The target was a HicB family antitoxin from a type II toxin-antitoxin system of Hyphomicrobiales bacteria, or possibly one domain of that protein. Its binding site combined a largely hydrophobic helical face with neighbouring loops carrying acidic side chains.

Target sequence: MNDYRYPVSFAEDPDGGISATFPDVPEAITSGSDLPEAMRAASEALGLALRGYLAMNRALPVAQSQGGEMVAPYADDLLKIAFIESFRSSALSAEALGGLAGLKPWQVDALLDPDNVDSVADLENALAVLGRRLRLVVEAA

The binder was a nanobody, which started as: QVQLQESGGGLVQPGGSLRLSCAASGTIVSDSYLGWYRQAPGKERELVASINSAGHPLYAESVEGRFTISRDNVKNTLYLQMNSLKPEDTAMYYCRDLQRRSWGQGTQVTVSS

Structure prediction before any mutation:
Amino acid sequence: MNDYRYPVSFAEDPDGGISATFPDVPEAITSGSDLPEAMRAASEALGLALRGYLAMNRALPVAQSQGGEMVAPYADDLLKIAFIESFRSSALSAEALGGLAGLKPWQVDALLDPDNVDSVADLENALAVLGRRLRLVVEAA
Amino acid sequence: QVQLQESGGGLVQPGGSLRLSCAASGTIVSDSYLGWYRQAPGKERELVASINSAGHPLYAESVEGRFTISRDNVKNTLYLQMNSLKPEDTAMYYCRDLQRRSWGQGTQVTVSS
Repeated sequence: MNDYRYPVSFAEDPDGGISATFPDVPEAITSGSDLPEAMRAASEALGLALRGYLAMNRALPVAQSQGGEMVAPYADDLLKIAFIESFRSSALSAEALGGLAGLKPWQVDALLDPDNVDSVADLENALAVLGRRLRLVVEAA
Repeated sequence: QVQLQESGGGLVQPGGSLRLSCAASGTIVSDSYLGWYRQAPGKERELVASINSAGHPLYAESVEGRFTISRDNVKNTLYLQMNSLKPEDTAMYYCRDLQRRSWGQGTQVTVSS
């Protein structure tokens, strides 16, 4: 998985709205009244779809389509998704993660639930147990 | 406020069929990203089928080809048609609005001879 960015396609609807679809993530379909709204909705829909793949214990789709604008999930979804993938690649059990992080089983279950909302601090601490450090970069558009 | 109510569970023999229903209020089923989860005793809850707002379904490998998710926009209801049921399908089944993260109360499905 690269950086969780997927190409998006926009199309004008007959009623004047704009639909957003992802060739590589067919579950991520949404729309907006204009392009900025459709773009924001696309990031949300992508995050929701990718969390769905994780909840089904399926590998994330591969970004292989060419062309179009690249979209990533919003940062909260992205961080959660990246954490779960880091955990799954780590060879640690949920029990081992809990032991190393000082967490009870239900706290580990919450961290590993793709649809549970965790604080950035909790995810950052859990990533640290996995040997990962969070770095935030704000770039010019 | 989203409210979800499951029904249609029961006891069935292996190879049998059941159709689960999820009546929704506070959301429009045709505009929602909805799913069916299940939880067997001693196991974690897992998503087995989902359907996005455009009607595109996705299935877990363990149920693909046997389960069909669908919706009825007139009744504002989500369905899970479960065919060729196996003992390993025994679980409490939950309807969920994945975008709003709302849960139903669950309906029990038991597959045994």

Numbering is sequential along each chain and follows no antibody scheme. All structures and binding outcomes here were computed, and none was measured.

At the start, the binder's Tyr33 and Gln99 rested on target Leu48, while its Leu47 covered target Gly52, Ala55 and Met56. Binder Leu58 lay against target Glu27, Tyr53 and Met56, and binder Arg96 formed a salt bridge with target Asp115. Each step modified the template, meaning the best design so far.

## Step 1: I28K

The I28K variant was predicted to bind the target better. Neither isoleucine nor lysine made a lasting target contact from this CDR1 position, so the contacts did not explain the gain. Lys28 became part of the template.

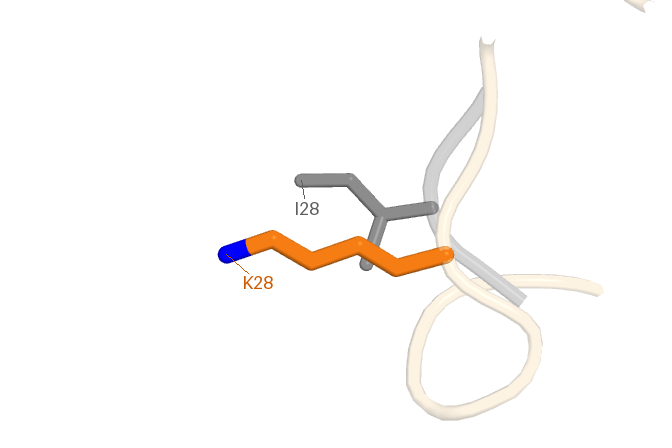
I28K, with no target residue near enough to draw; close-ups show the old side chain in gray, the new one in orange and target residues in blue. Only one of the repeated predictions is pictured each time, with dashes for its possible hydrogen bonds; the text counts only contacts that most of the models share.

## Step 2: S50H, N52D, H56A and Y59W

When S50H, N52D, H56A and Y59W went into CDR2, predicted affinity fell sharply. In the template, Ser50 had grazed target Met56, Asn52 had hydrogen-bonded to the backbone of target Glu27, His56 had rested on target Pro26, and Tyr59 had used its backbone to bond with target Arg58.

The variant could not be placed reliably on the target and was dropped. An aspartate beside the acidic Glu27 was one plausible problem, but no replacement could be singled out.

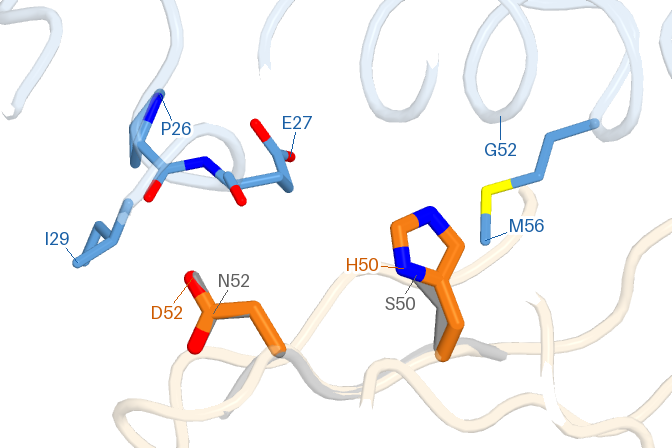
N52D and S50H overlaid on the template's pose, near target Pro26, Glu27, Ile29, Gly52 and Met56.

## Step 3: L98Y

With L98Y, affinity was expected to decrease greatly. Leu98, in CDR3, had only brushed target Leu48 and Asp115, yet the tyrosine variant had no dependable binding pose. A broad, rigid ring may have been hard to fit between those residues. The template kept its leucine.

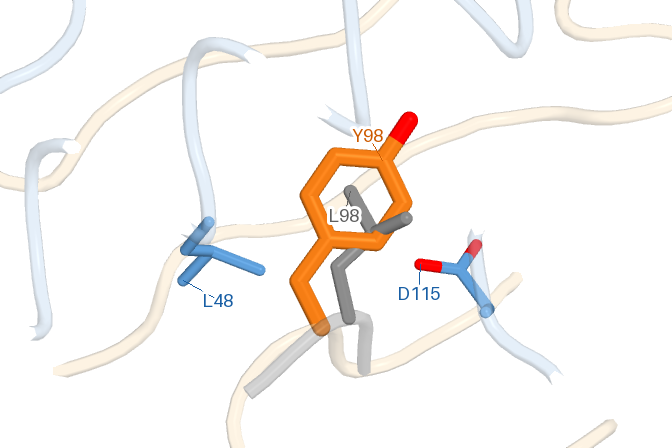
L98Y superimposed on the template's pose, beside target Leu48 and Asp115.

## Step 4: L58I

With L58I installed, the nanobody was modelled as a far inferior binder. Leu58, in CDR2, had nestled against target Glu27, Tyr53 and Met56, whereas the isoleucine variant's placement was uncertain. The two side chains are equal in size and similarly greasy, but isoleucine branches closer to the backbone, which suggested that shape mattered here. Leu58 stayed.

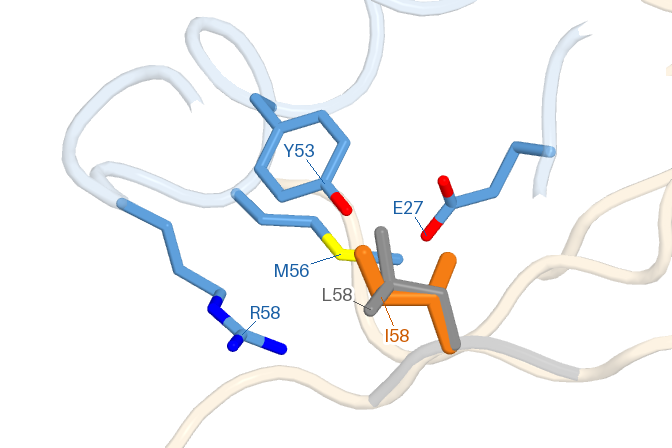
L58I laid over the template's pose, with target Glu27, Tyr53, Met56 and Arg58.

## Step 5: S50A and R101Y

With S50A and R101Y, the binder's predicted grip was much worse. Ser50 had made only slight contact with target Met56, and Arg101, in CDR3, had sat near the like-charged target Arg51. Removing that repulsion might have seemed useful, but no trustworthy pose emerged. The old contacts did not account for the loss, and neither replacement was kept.

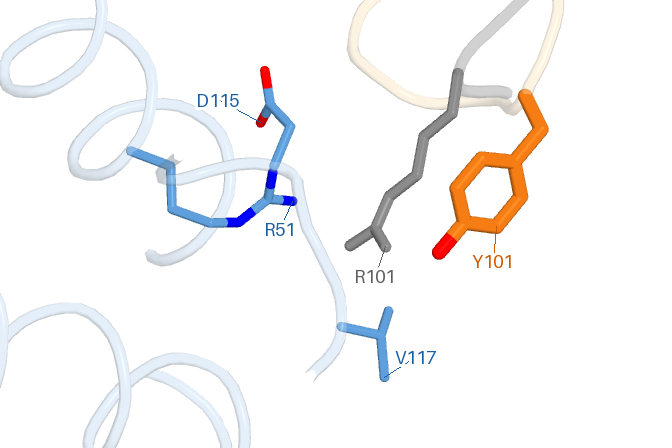
R101Y with target Arg51, Asp115 and Val117.

## Step 6: L98I and Q99L

For this binder, L98I with Q99L was predicted to hinder binding. Leu98 had lightly touched target Leu48 and Asp115, and Gln99 had leaned on that same Leu48. A leucine at 99 might have suited so hydrophobic a neighbour, but the variant lacked a convincing pose. Either the altered branching at 98 or the lost polar tip at 99 could have mattered. The template was unchanged.

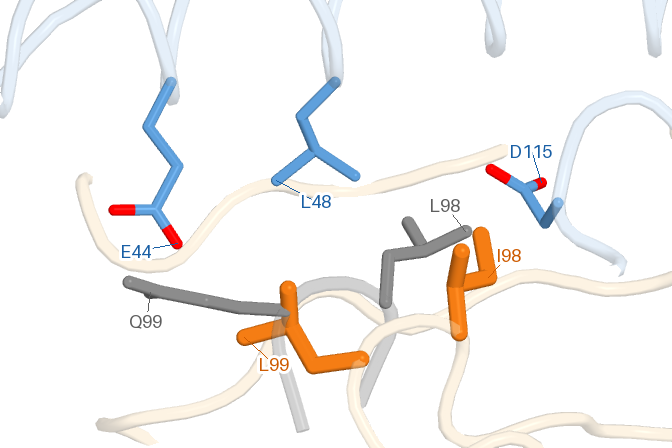
L98I and Q99L near target Glu44, Leu48 and Asp115.

## Step 7: L58F

The L58F variant was predicted to bind much worse. Phenylalanine preserved the hydrophobic character that Leu58 had presented to target Tyr53 and Met56, but the complex could not be modelled with confidence. The larger, flat ring probably fitted that space poorly, and it was not adopted.

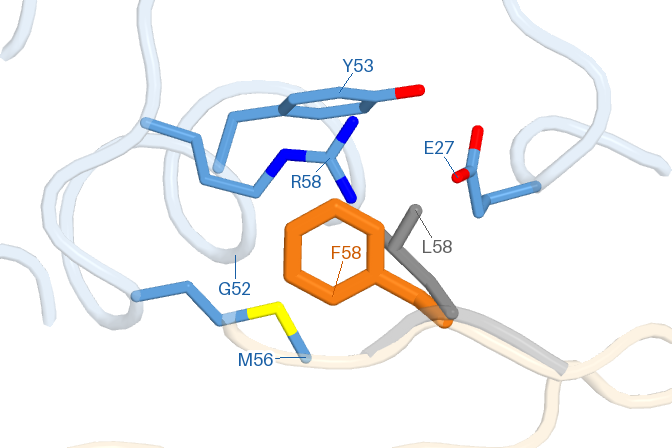
L58F overlaid on the template's pose, among target Glu27, Gly52, Tyr53, Met56 and Arg58.

## Step 8: L58D

When L58D was introduced, computed affinity dropped steeply. Leucine's packing gave way to an unresolved binding mode. Aspartate would have brought a negative charge next to target Glu27 while offering little nonpolar surface to target Tyr53 and Met56, a likely mismatch in both respects. Leucine was retained.

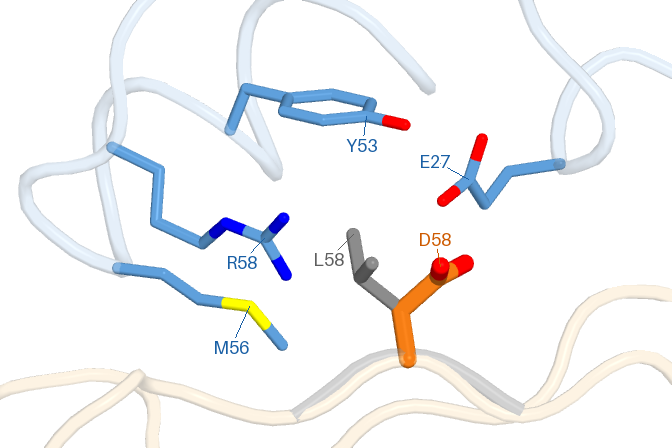
L58D set on the template's pose, with target Glu27, Tyr53, Met56 and Arg58.

## Step 9: S50D, S53T, L58G and L98G

In the case of S50D, S53T, L58G and L98G together, affinity was expected to fall a long way. The serines had only skimmed the target, Ser50 at Met56 and Ser53 at Ile29. The glycines removed both Leu58's packing and Leu98's light contact, and loosened the backbone as well. Lost packing was a reasonable suspect, though the blame could not be divided. The variant had no reliable pose and was set aside.

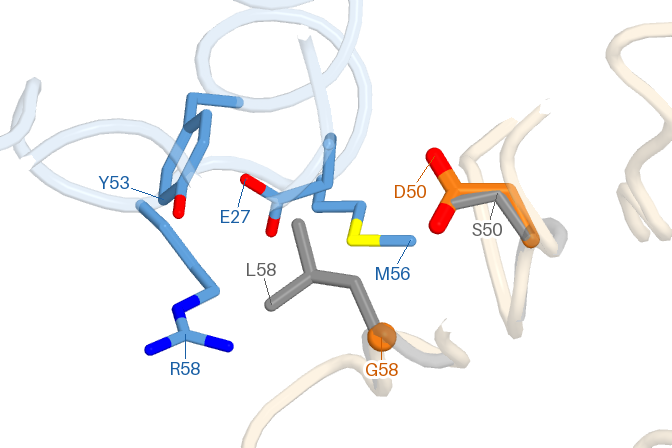
L58G and S50D superimposed on the template's pose, near target Glu27, Tyr53, Met56 and Arg58.

## Step 10: Y33H

With Y33H in place, the nanobody was predicted to be a much poorer binder. Tyr33, in CDR1, had laid its ring against target Leu48, while the histidine variant gave no credible arrangement. The smaller, more polar ring presumably covered that leucine less well. Tyr33 remained.

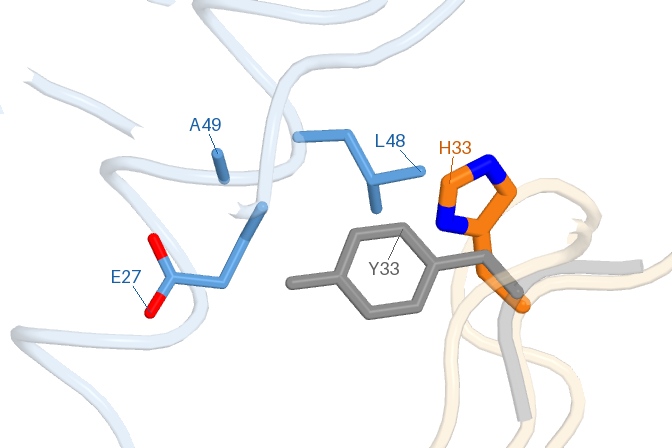
Y33H beside target Glu27, Leu48 and Ala49.

## Step 11: A54S and L58E

With A54S and L58E, the modelled grip on the target weakened greatly. Binder Ala54 had sat against target Ile29, and Leu58 against target Glu27, Tyr53 and Met56. Both replacements put polar groups where nonpolar ones had been, and the pose became uncertain. The glutamate may have shared aspartate's difficulty at 58, although the serine could have contributed. Both were discarded.

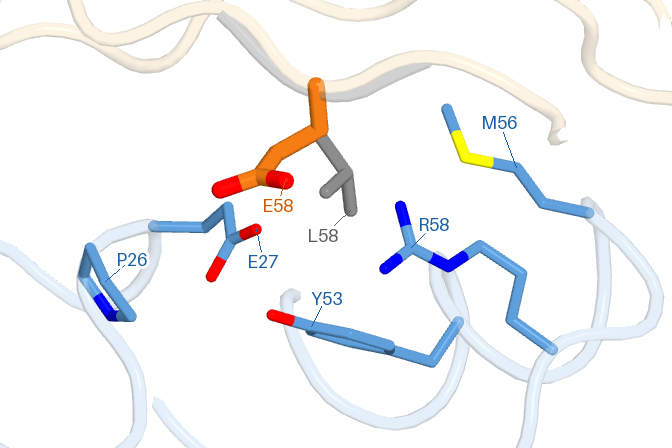
L58E laid over the template's pose, with target Pro26, Glu27, Tyr53, Met56 and Arg58.

## Step 12: Y33R, A54L, L58Y and Y59F

The combination of Y33R, A54L, L58Y and Y59F was predicted to hinder binding severely. It removed the ring lying on target Leu48, enlarged the side chain facing target Ile29, and replaced the leucine beside target Tyr53 and Met56. Tyr59 had bonded to target Arg58 through its backbone, which phenylalanine could in principle also do. No dependable pose was found, in keeping with the earlier losses at 33 and 58, and the template stood.

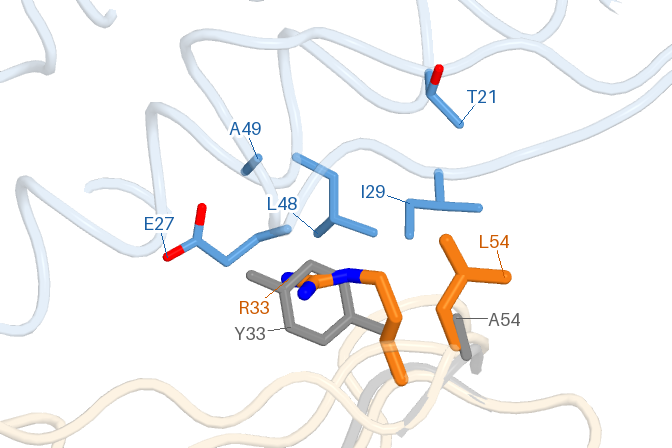
Y33R and A54L overlaid on the template's pose, near target Thr21, Glu27, Ile29, Leu48 and Ala49.

## Step 13: D31E

The D31E variant was predicted to bind about as well as the template. This CDR1 replacement lengthened the side chain and kept its charge, and neither version engaged the target consistently. Asp31 was left in place.

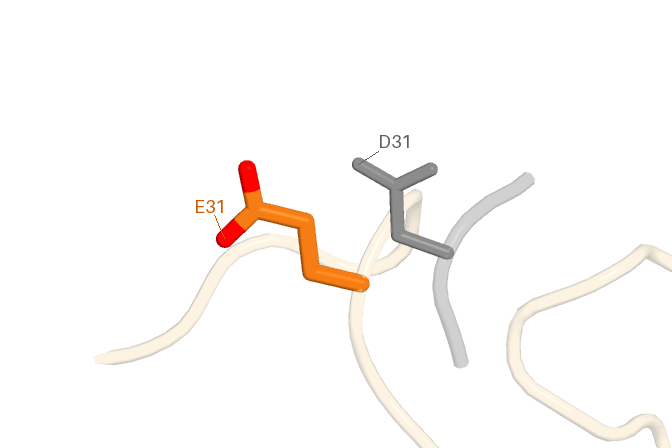
D31E, with no target residue close enough to be shown.

## Step 14: L98G

When L98G was made alone, predicted affinity fell heavily. Leucine's glancing contact with target Leu48 and Asp115 had looked dispensable, yet without it the binder could not be positioned with confidence. A side chain here may have been needed to fill space or to steady CDR3. Glycine was not carried forward.

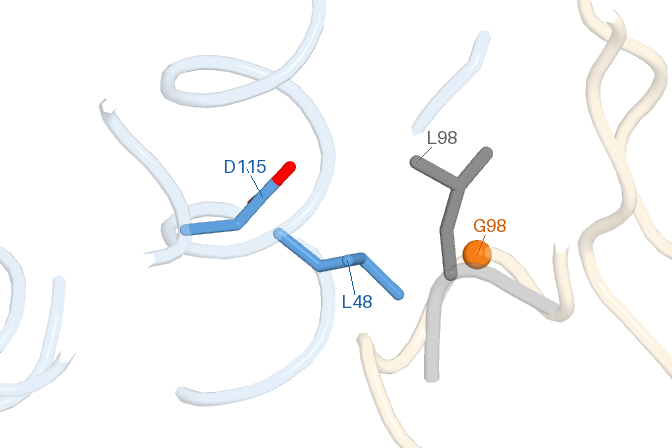
L98G set on the template's pose, beside target Leu48 and Asp115.

## Step 15: N52M and Q99R

With N52M and Q99R, affinity was expected to increase greatly. Binder Met52 gave up asparagine's hydrogen bond to the target Glu27 backbone and instead lay against target Ala28, Ala45, Leu48 and Ala49, a nonpolar patch well suited to a flexible, greasy side chain. Arg99 kept glutamine's contact with target Leu48 and added a salt bridge to target Glu44.

The wider interface shifted too. Binder Tyr33 gained a hydrogen bond to the target Leu48 backbone, His56 made a backbone-to-backbone bond with target Pro26, and Leu58 reached target Arg58. Binder Leu47 lost its contact with target Gly52 and its backbone bond to target Ala55, and Ala54 left target Ile29. Either replacement could have driven the gain, and both entered the template.

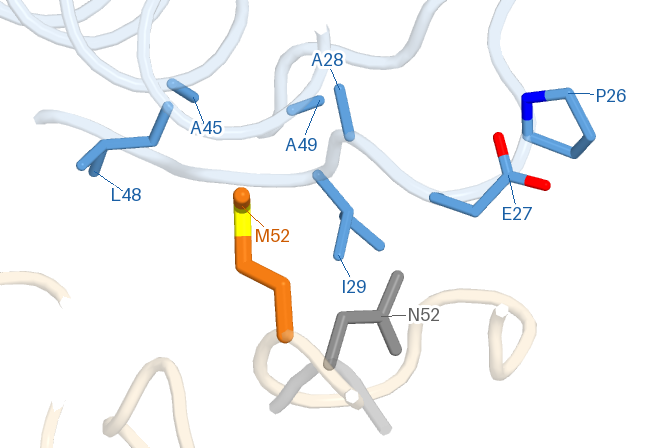
N52M among target Pro26, Glu27, Ala28, Ile29, Ala45, Leu48 and Ala49.

## Step 16: M52N, P57T, L98R and R99E

With M52N, P57T, L98R and R99E installed, the nanobody was predicted to be a superior binder. Position 52 traded methionine's packing for asparagine's earlier bond to the target Glu27 backbone, and Thr57, like the proline before it, only grazed Glu27. Glu99 still rested on target Leu48 but lacked the salt bridge to target Glu44.

Where Leu98 had merely brushed target Asp115, Arg98 formed a salt bridge with it, lay against both it and target Leu48, and hydrogen-bonded to the Leu48 backbone. A long, flexible chain with a positive tip seemed to suit this spot in a way tyrosine and glycine had not, despite the nearby positive charge of target Arg51.

Elsewhere, binder Leu47 regained its contact with target Gly52 and its bond to target Ala55, Arg96 gained a salt bridge to target Asp113, and binder Glu44 was no longer close to the like-charged target Asp109. The hydrogen bonds that Tyr33 and His56 had just acquired were lost. All four replacements were kept, though their separate contributions were unknown.

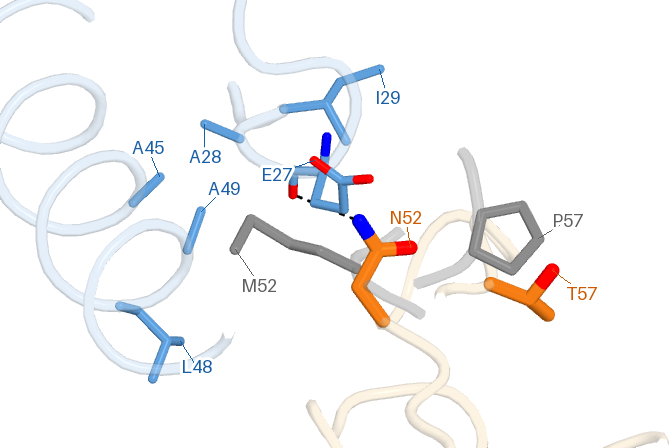
M52N and P57T with target Glu27, Ala28, Ile29, Ala45, Leu48 and Ala49.

## The resulting design

The design from step 16 was the best overall, with a confidently modelled interface and far better predicted binding than the start. Its net replacements were I28K, P57T, L98R and Q99E.

Final sequence: QVQLQESGGGLVQPGGSLRLSCAASGTKVSDSYLGWYRQAPGKERELVASINSAGHTLYAESVEGRFTISRDNVKNTLYLQMNSLKPEDTAMYYCRDRERRSWGQGTQVTVSS

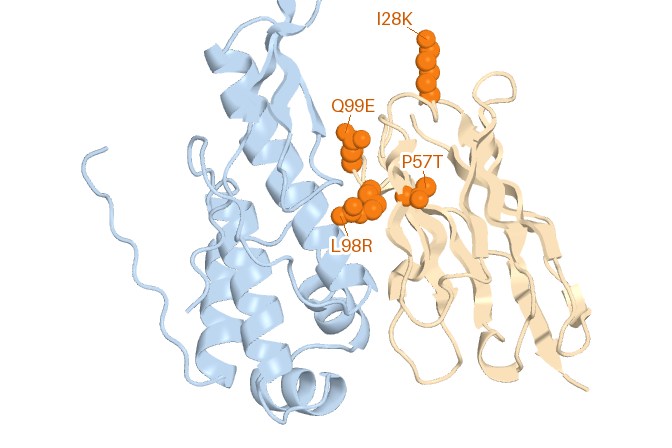
The whole final complex, with the target in pale blue, the binder in pale orange and side chains that differ from the start as orange spheres.

The predictions favored nonpolar cover for the target's helical face: binder Tyr33 on Leu48, binder Leu47 across Gly52, Ala55 and Met56, and binder Leu58 against Tyr53 and Met56. Around this, the binder's Ala54 and His56 met target Ile29, and its Tyr59 backbone bonded to target Arg58. Position 52 accepted a hydrogen-bonding asparagine or a packing methionine in different settings, and 99 stayed on target Leu48 as glutamine, arginine or glutamate.

At the acidic loop, the best design used arginines, with Arg96 pairing with target Asp113 and Asp115, Arg98 pairing with Asp115, and Arg101 meeting the Asp115 backbone and Val117. Lysine at 28 was also preferred, for no visible reason. The predictions argued most clearly against reshaping, enlarging or acidifying Leu58, exchanging Tyr33 for histidine, and putting tyrosine or glycine at 98.